# Side-chain replacements in a nanobody against a bacterial VOC domain-containing protein

Target, a bacterial VOC domain-containing protein: MSKGVLHHLELYVSDLDRTVEFWGWLLEALGYKPFQKWEKGRSWKLDETYIVFVQTEERFLDIPYHRCRVGLNHLAFHGESRAQIDDLTVRLENRGINVLYKDQHPYAGGNMHYAVYFEDPDRIKVEVVAPKD

Starting nanobody binder, numbered sequentially along the chain: QVQLVESGGGLVQPGGSLRLSCAASGFNIKEFLLTWVRQAPGKGPEWIADIWVDGVTFRDDSTKGRFTISRDNAKNTLYLQMTSLKPEDTALYYCTALEDVPFSFLGAKSYRGPGTQVTVSS

Computed backbone of the complex, before any changes:
């Protein structure tokens, strides 16, 4: 077993149906496969790591997620290549997804960091980054 | 020189209205997450509302829609429209600007104004 590799991550989300539409498409494009499904949740798995999305109960929906508050700022995934990042960027824009830092894209994270940044339905920031040369 | 300067505070009767302004110089507010915060004596800072780079706004439910954040990028100024003011709204109101960066080690510029006092009293 790899030392300290992330086993899973569980995110509570505002609207599971919207989350599944977005994250299902994205994670499958990144090589994840559907894993668990139950009334309040869904997950996707790649190798031994899986990501779980759970419908937040109504009593906790009064304060929406905000990436600048205490908690999660963003999630970053390995991409396969710069070409994959470029293709994903076009597909994100065609789907009306908010691509961030457009004036600095694809080097918003630095001149040696080829990546796309975007938002999920809850405005969680998501990054996909190409391997270094 | 970089500055944020708030204005529009003062003494107002309960039920009254005020419009606070936060004028920025030395940087473009359109590129920053802009926030109104208040702090009453003896209490911690309380987030009120923010406006993101793309113009989307969020508000704290405790003001029950009485406060509206807006900005004018051409005048480089952030606003807070306050209505139906109550004594518990008495506080120092200040604005902040935070640069939206991909991740924190890149160094995010962060600015804060000195604040403007709002006092709601008969």
């Amino acid at each position: 077993m790899s030392k300290g590799v992330l086993h899973h991550l569980e995110l509570y989300v505002s609207d599971l149906d919207r989350t599944v539409e977005f994250w299902g498409w994205l994670l499958e494009a990144l090589g994840y496969k559907p894993f668990q499904k139950w009334e309040k949740g869904r997950s996707w798995k790649l190798d031994e790591t899986y990501i779980v999305f759970v419908q937040t109960e109504e009593r906790f929906l009064d304060i929406p997620y905000h990436r600048c508050r205490v908690g999660l700022n963003h999630l970053a995934f390995h991409g396969e290549s710069r070409a994959q990042i470029d293709d994903l960027t076009v597909r994100l824009e065609n789907r009306g997804i908010n691509v961030l830092y457009k004036d600095q894209h694809p080097y918003a994270g630095g001149n040696m960091h080829y990546a796309v940044y975007f938002e999920d339905p809850d405005r969680i920031k998501v990054e996909v980054v190409a391997p270094k040369d | 020189q970089v500055q944020l300067v708030e204005s529009g505070g003062g003494l107002v009767q309960p039920g009254g209205s005020l419009r606070l302004s936060c004028a920025a110089s030395g940087f473009n507010i359109k590129e920053f997450l802009l926030t109104w915060v208040r702090q009453a004596p003896g209490k911690g800072p309380e987030w009120i509302a923010d406006i993101w780079v793309d113009g989307v706004t969020f508000r704290d439910d405790s003001t029950k829609g009485r406060f509206t954040i807006s900005r004018d990028n051409a005048k480089n100024t952030l606003y807070l429209q306050m209505t139906s003011l109550k004594p518990e709204d008495t506080a120092l109101y200040y604005c902040t600007a935070l640069e939206d960066v991909p991740f924190s080690f890149l160094g995010a510029k962060s600015y804060r104004g000195p604040g403007t006092q709002v006092t709601v009293s008969s």

All structures and binding effects described here are computed predictions rather than laboratory measurements.

1. The predicted binding verdict for P102E, in the binder's CDR3, is a worsening. The replacement trades a rigid proline for a flexible, negatively charged glutamate. Neither this variant nor the starting design can be placed reliably on the target, so contacts cannot explain the result. The starting design remains the current lead.

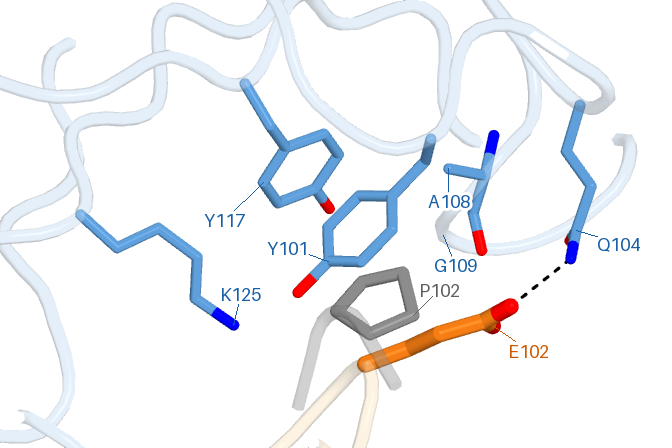
P102E is shown with the old side chain in gray, the new one in orange, and target residues including Tyr101, Tyr117 and Lys125 in blue. Each close-up shows one of several predicted models, with close polar atoms joined by dashes; a bond that most other predictions lack is treated as absent in the text.

2. The V101F variant is predicted to reduce binding relative to the current lead. A bulky aromatic ring replaces a small branched side chain in CDR3. Again there is no dependable model of the complex to explain the decline, and the binder keeps Val101.

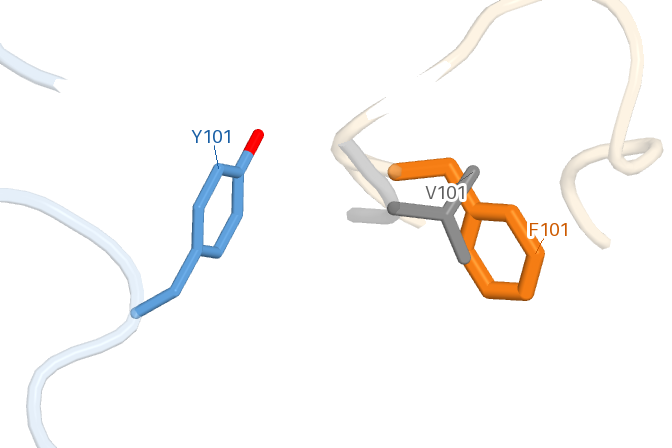
V101F is shown beside target Tyr101.

3. In silico, the F103Q variant's affinity improves over the current lead. The binder now adopts a well-defined position, with Gln103 of CDR3 hydrogen-bonding to target His74, His113, Tyr117 and Glu127. This polar site probably suits an amide, which both donates and accepts hydrogen bonds, better than a nonpolar ring. F103Q is carried forward.

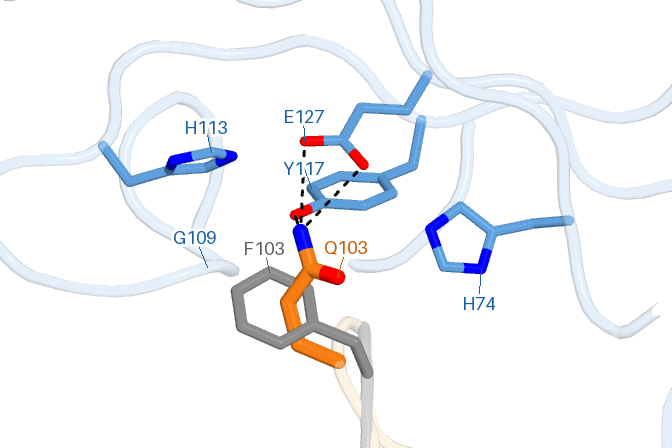
F103Q is shown with target His74, His113, Tyr117 and Glu127.

4. In predicted binding, the P102F variant is severely impaired. Binder Pro102 rests against target Tyr101, Ala108, Gly109 and Tyr117, while its backbone hydrogen-bonds to target Lys125. With phenylalanine, the binder's placement becomes uncertain. Since glutamate also fared worse, proline's compact shape and restricted backbone may both matter.

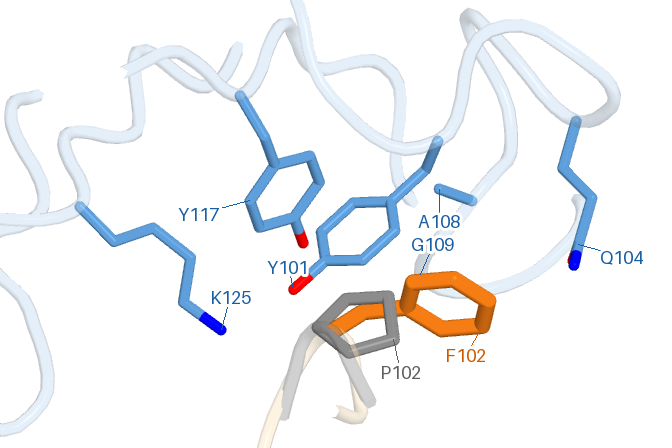
P102F is shown with target Tyr101, Ala108, Gly109 and Tyr117.

5. For D54E, in the binder's CDR2, the computed verdict is weaker binding. Like aspartate, glutamate forms a salt bridge with target Arg123 near the like-charged target Glu119, but it loses the hydrogen bond to target Asn98. Nearby contacts rearrange: binder Leu33 and Thr57 gain packing against target His66, while binder Asp50 loses its hydrogen bond to that histidine and binder Trp52 leaves target Arg123. The longer side chain may keep the salt bridge at the expense of the surrounding fit.

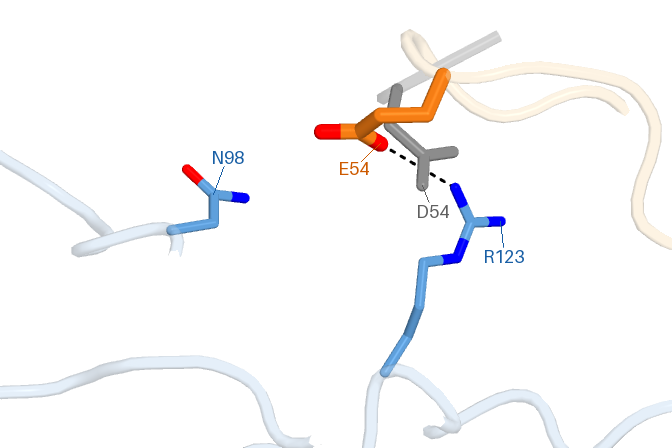
D54E is shown with target Asn98 and Arg123, the old binder superimposed on the new pose.

6. The L33I variant does essentially nothing to predicted binding relative to the current lead. Leu33, in the binder's CDR1, lies against target Cys68, which isoleucine only grazes. Binder Trp52 also loses contact with target Arg123. These losses appear to cost little, but the replacement brings no advantage and is not kept.

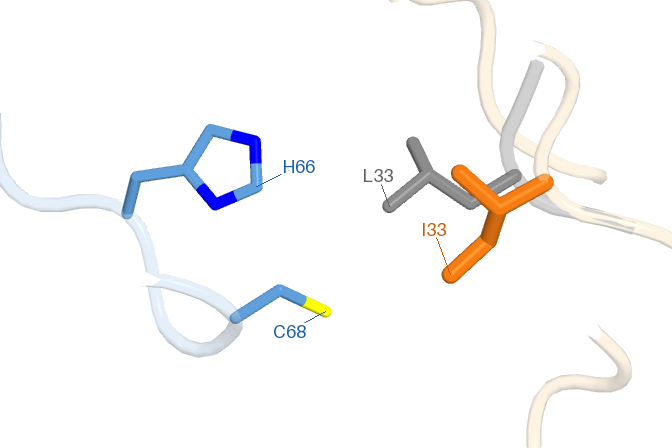
L33I is shown with target His66 and Cys68.

7. In silico, the F58S variant's affinity is on par with the current lead. Phe58, in the binder's CDR2, touches target Pro64, His66 and Arg123, whereas serine makes no lasting contact. Binder Trp52 also parts from target Cys68. The ring's packing seems to contribute little, a reminder that a residue can sit in an interface without supporting it much. Phe58 stays.

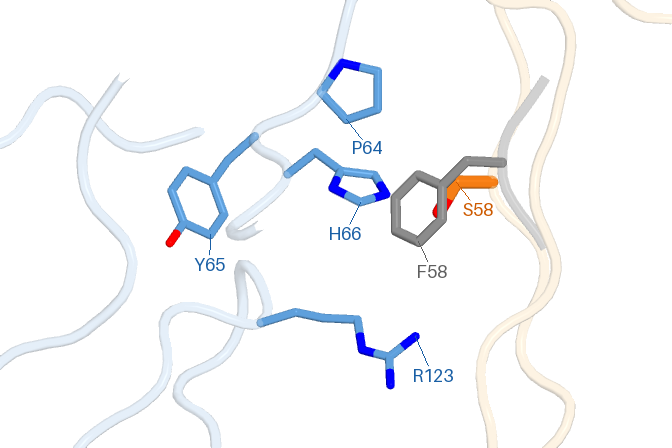
F58S is shown with target Pro64, Tyr65, His66 and Arg123.

8. In modelled binding, the L33F variant is improved. Where leucine reaches only target Cys68, phenylalanine spreads across the target loop at His66, Arg67 and Cys68. Binder framework residue Trp47 shifts from target Arg69 to Pro64, binder Asp50 exchanges its hydrogen bond to target His66 for packing, and binder Trp52 leaves target Arg67. The broad, flat ring probably covers this loop better than either aliphatic side chain. L33F joins F103Q in the current lead.

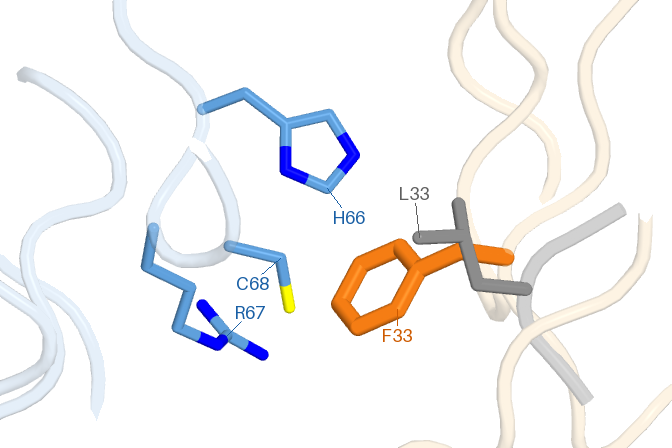
L33F is shown with target His66, Arg67 and Cys68.

9. The predicted verdict on F33H in the binder is poorer binding. Histidine retains the contact with target Cys68 but gives up His66 and Arg67. Binder Trp52 gains a hydrogen bond to target His66 and packing against Arg67, apparently without making up the difference. A smaller, more polar ring seems less suited to this surface.

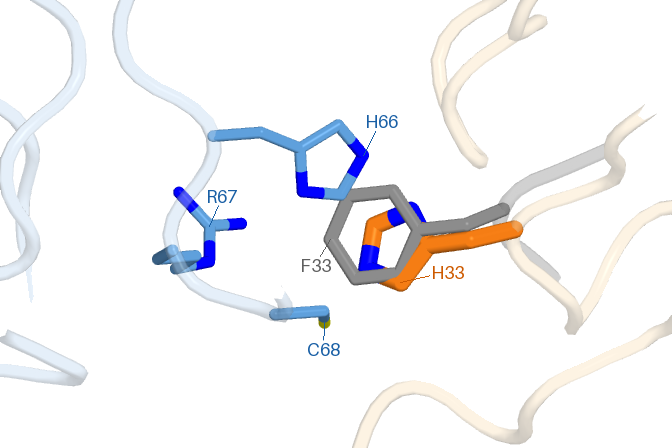
F33H is shown with target His66, Arg67 and Cys68.

10. The P102I variant is expected to reduce binding sharply relative to the current lead. Isoleucine preserves proline's packing against target Tyr101, Ala108 and Tyr117, as well as the backbone hydrogen bond to target Lys125, so the contacts do not explain the loss. One possibility, consistent with the glutamate and phenylalanine variants, is that proline holds CDR3 in a shape ready for binding.

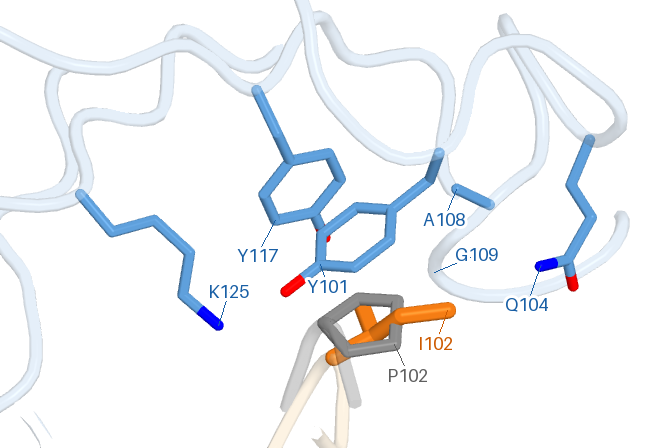
P102I is shown with target Tyr101, Ala108, Tyr117 and Lys125.

11. In silico, the F33Y variant's affinity declines relative to the current lead. Tyrosine still lies against target His66 and Cys68, but a hydrogen bond replaces the packing against Arg67. Binder Trp52 and Leu106 gain contacts, while binder Trp47 and Asp50 lose their packing against target Pro64 and His66, respectively. Together with the histidine result, this suggests that the position favors a nonpolar ring. Phe33 stays.

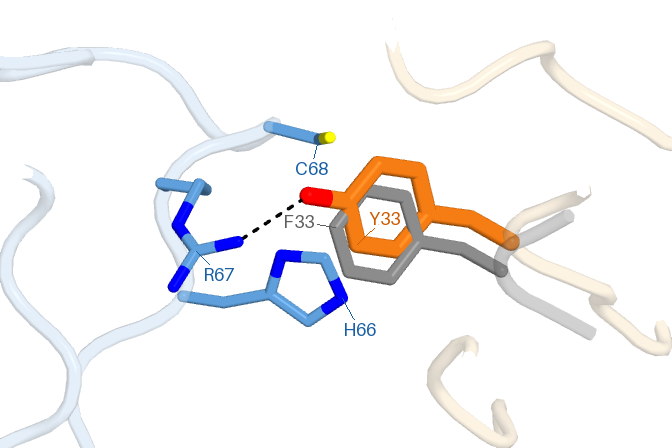
F33Y is shown with target His66, Arg67 and Cys68.

12. For D54G in the binder, the modelled verdict is worsened binding. Glycine has no persistent contact with the target. It removes any repulsion from target Glu119, but also the salt bridge to target Arg123, and new packing of binder Val56 against that arginine does not appear to compensate. With glutamate also disfavored, both charge and length seem to matter here.

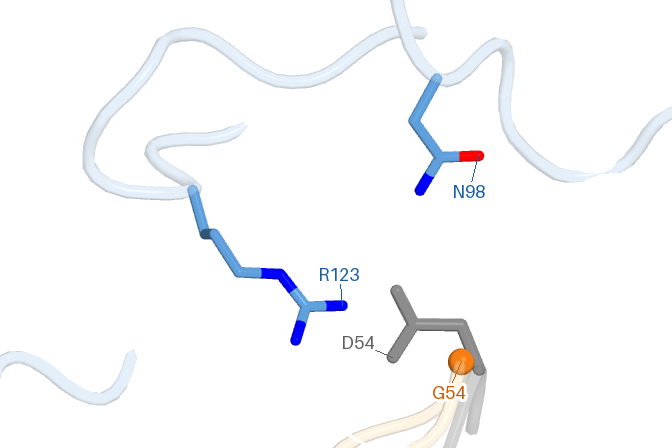
D54G is shown with target Asn98 and Arg123.

13. The W52D variant greatly reduces computed binding relative to the current lead. Trp52, in the binder's CDR2, nestles against target Tyr65, His66 and Arg123, whereas aspartate offers only a salt bridge to Arg123. Binder Trp47, Asp50 and Leu98 also lose packing, although binder Phe58 and Leu106 gain some. A charge pair probably cannot substitute for the large indole surface, which may also help seat neighboring residues.

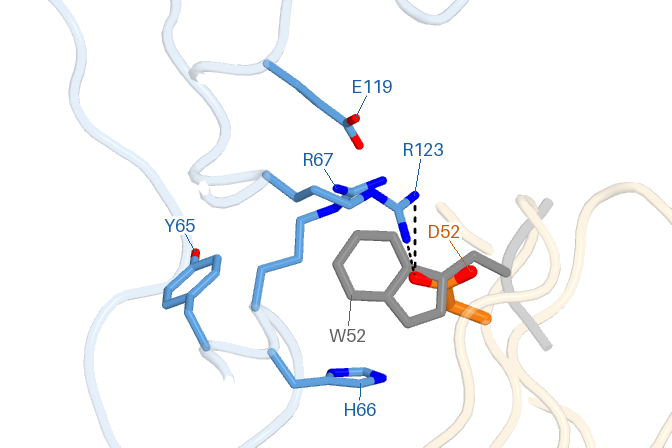
W52D is shown with target Tyr65, His66, Glu119 and Arg123.

14. In silico, the D100W variant's affinity falls far below that of the current lead. Asp100, in the binder's CDR3, forms a salt bridge with target Arg67 and both touches and hydrogen-bonds to target Tyr101. With tryptophan, no reliable binding arrangement emerges. Lost polar interactions, added bulk or both could be responsible.

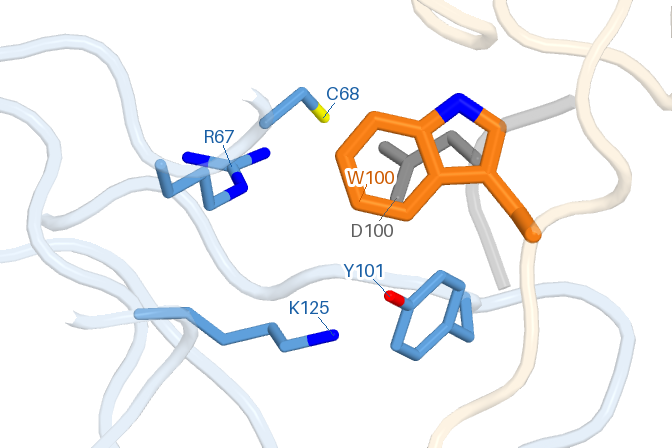
D100W is shown with target Arg67, Cys68, Tyr101 and Lys125.

15. In predicted binding, the D100G variant is strongly impaired. Glycine merely brushes target Tyr101, the salt bridge and hydrogen bond disappear, and binder Phe33 loses contact with target Arg67. Because glycine adds no bulk, the simplest reading of both replacements is that aspartate's own interactions matter. The binder keeps Asp100.

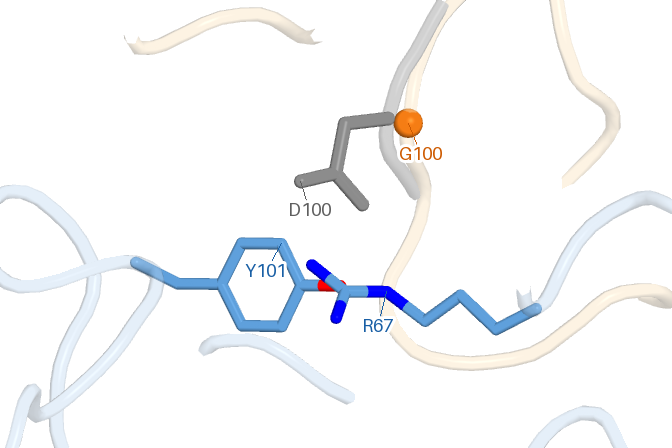
D100G is shown with target Arg67 and Tyr101.

16. The computed verdict for V101Y in the binder is weaker binding. Binder Val101 hydrogen-bonds through its backbone to target Tyr101 and Lys125, and the variant keeps only the bond to Lys125. Binder Trp47 also leaves target Pro64, while binder Leu106 meets target Gly109. As phenylalanine was unfavorable too, a large ring here may disturb a backbone arrangement that valine supports.

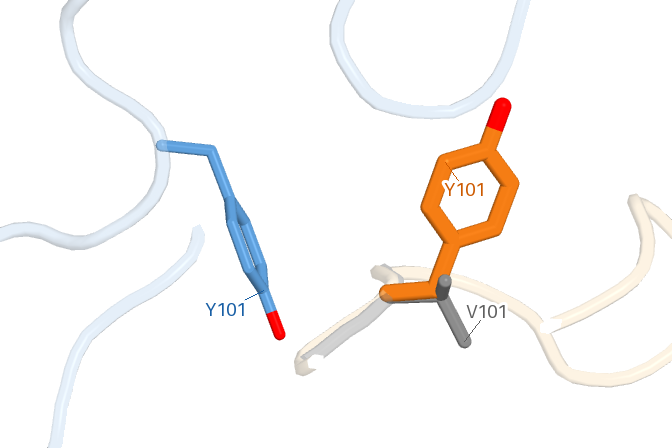
V101Y is shown beside target Tyr101.

17. The F58Y variant is predicted to improve binding relative to the current lead. Tyrosine keeps the ring against target Pro64 and adds a hydrogen bond to target Arg123. Since removing the ring with serine made little difference in an earlier lead, the gain probably comes from a hydroxyl held within reach of the arginine. F58Y is carried forward.

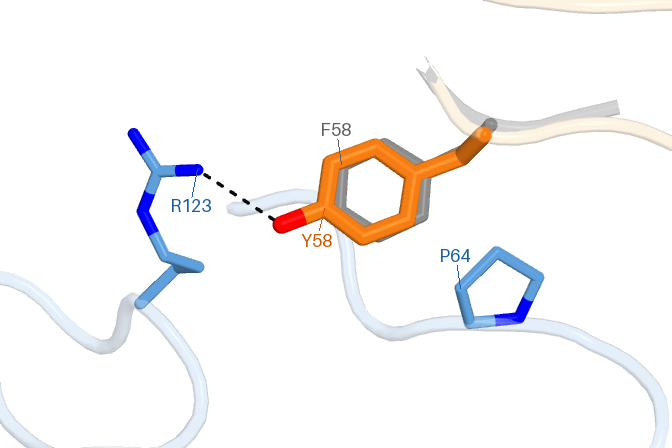
F58Y is shown with target Pro64 and Arg123.

The best design of the series is L33F/F58Y/F103Q. Its predicted binding is far better than that of the starting design, and its interface is modelled with confidence.

Final nanobody sequence: QVQLVESGGGLVQPGGSLRLSCAASGFNIKEFFLTWVRQAPGKGPEWIADIWVDGVTYRDDSTKGRFTISRDNAKNTLYLQMTSLKPEDTALYYCTALEDVPQSFLGAKSYRGPGTQVTVSS

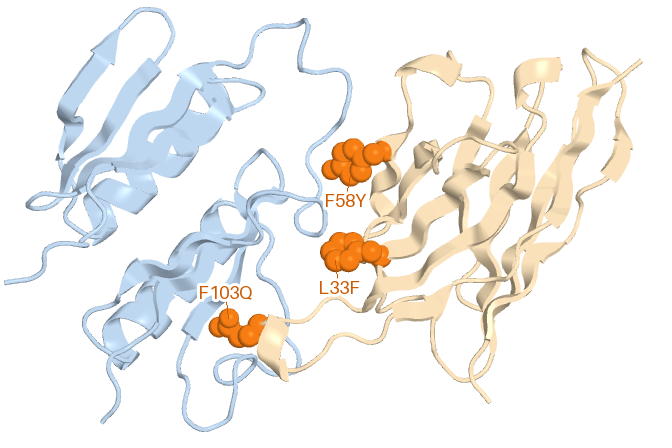
The whole final complex is shown with the target in pale blue, the binder in pale orange, and the side chains changed by L33F/F58Y/F103Q as orange spheres.

Against this target, the predictions favor a closely specified CDR3 segment. Binder Asp100 supplies a carboxylate for target Arg67 and Tyr101. Binder Val101 and Pro102 provide compact side chains and a backbone that hydrogen-bonds to target Lys125. Binder position 103 favors a polar amide, which in the final model hydrogen-bonds to target Tyr117 and Glu127.

Along the target loop from Pro64 to Arg69 and around target Arg123, the predictions favor aromatic surfaces with well-placed polar groups. In the binder, these are a nonpolar ring at position 33, tryptophan at 52, a short acidic side chain at 54 and tyrosine at 58. Binder Trp47, Asp50 and Leu98 also contact the loop, although no variant tests them directly.

The largest predicted penalties come from replacing binder Trp52, Asp100 or Pro102. The predictions also disfavor large rings at binder position 101, polar rings at 33, and a lengthened or missing acid at 54. A new hydrogen bond or salt bridge is no guarantee of improvement: it accompanies a predicted gain at position 58, where packing is preserved, but a loss at positions 33 and 52, where packing is given up.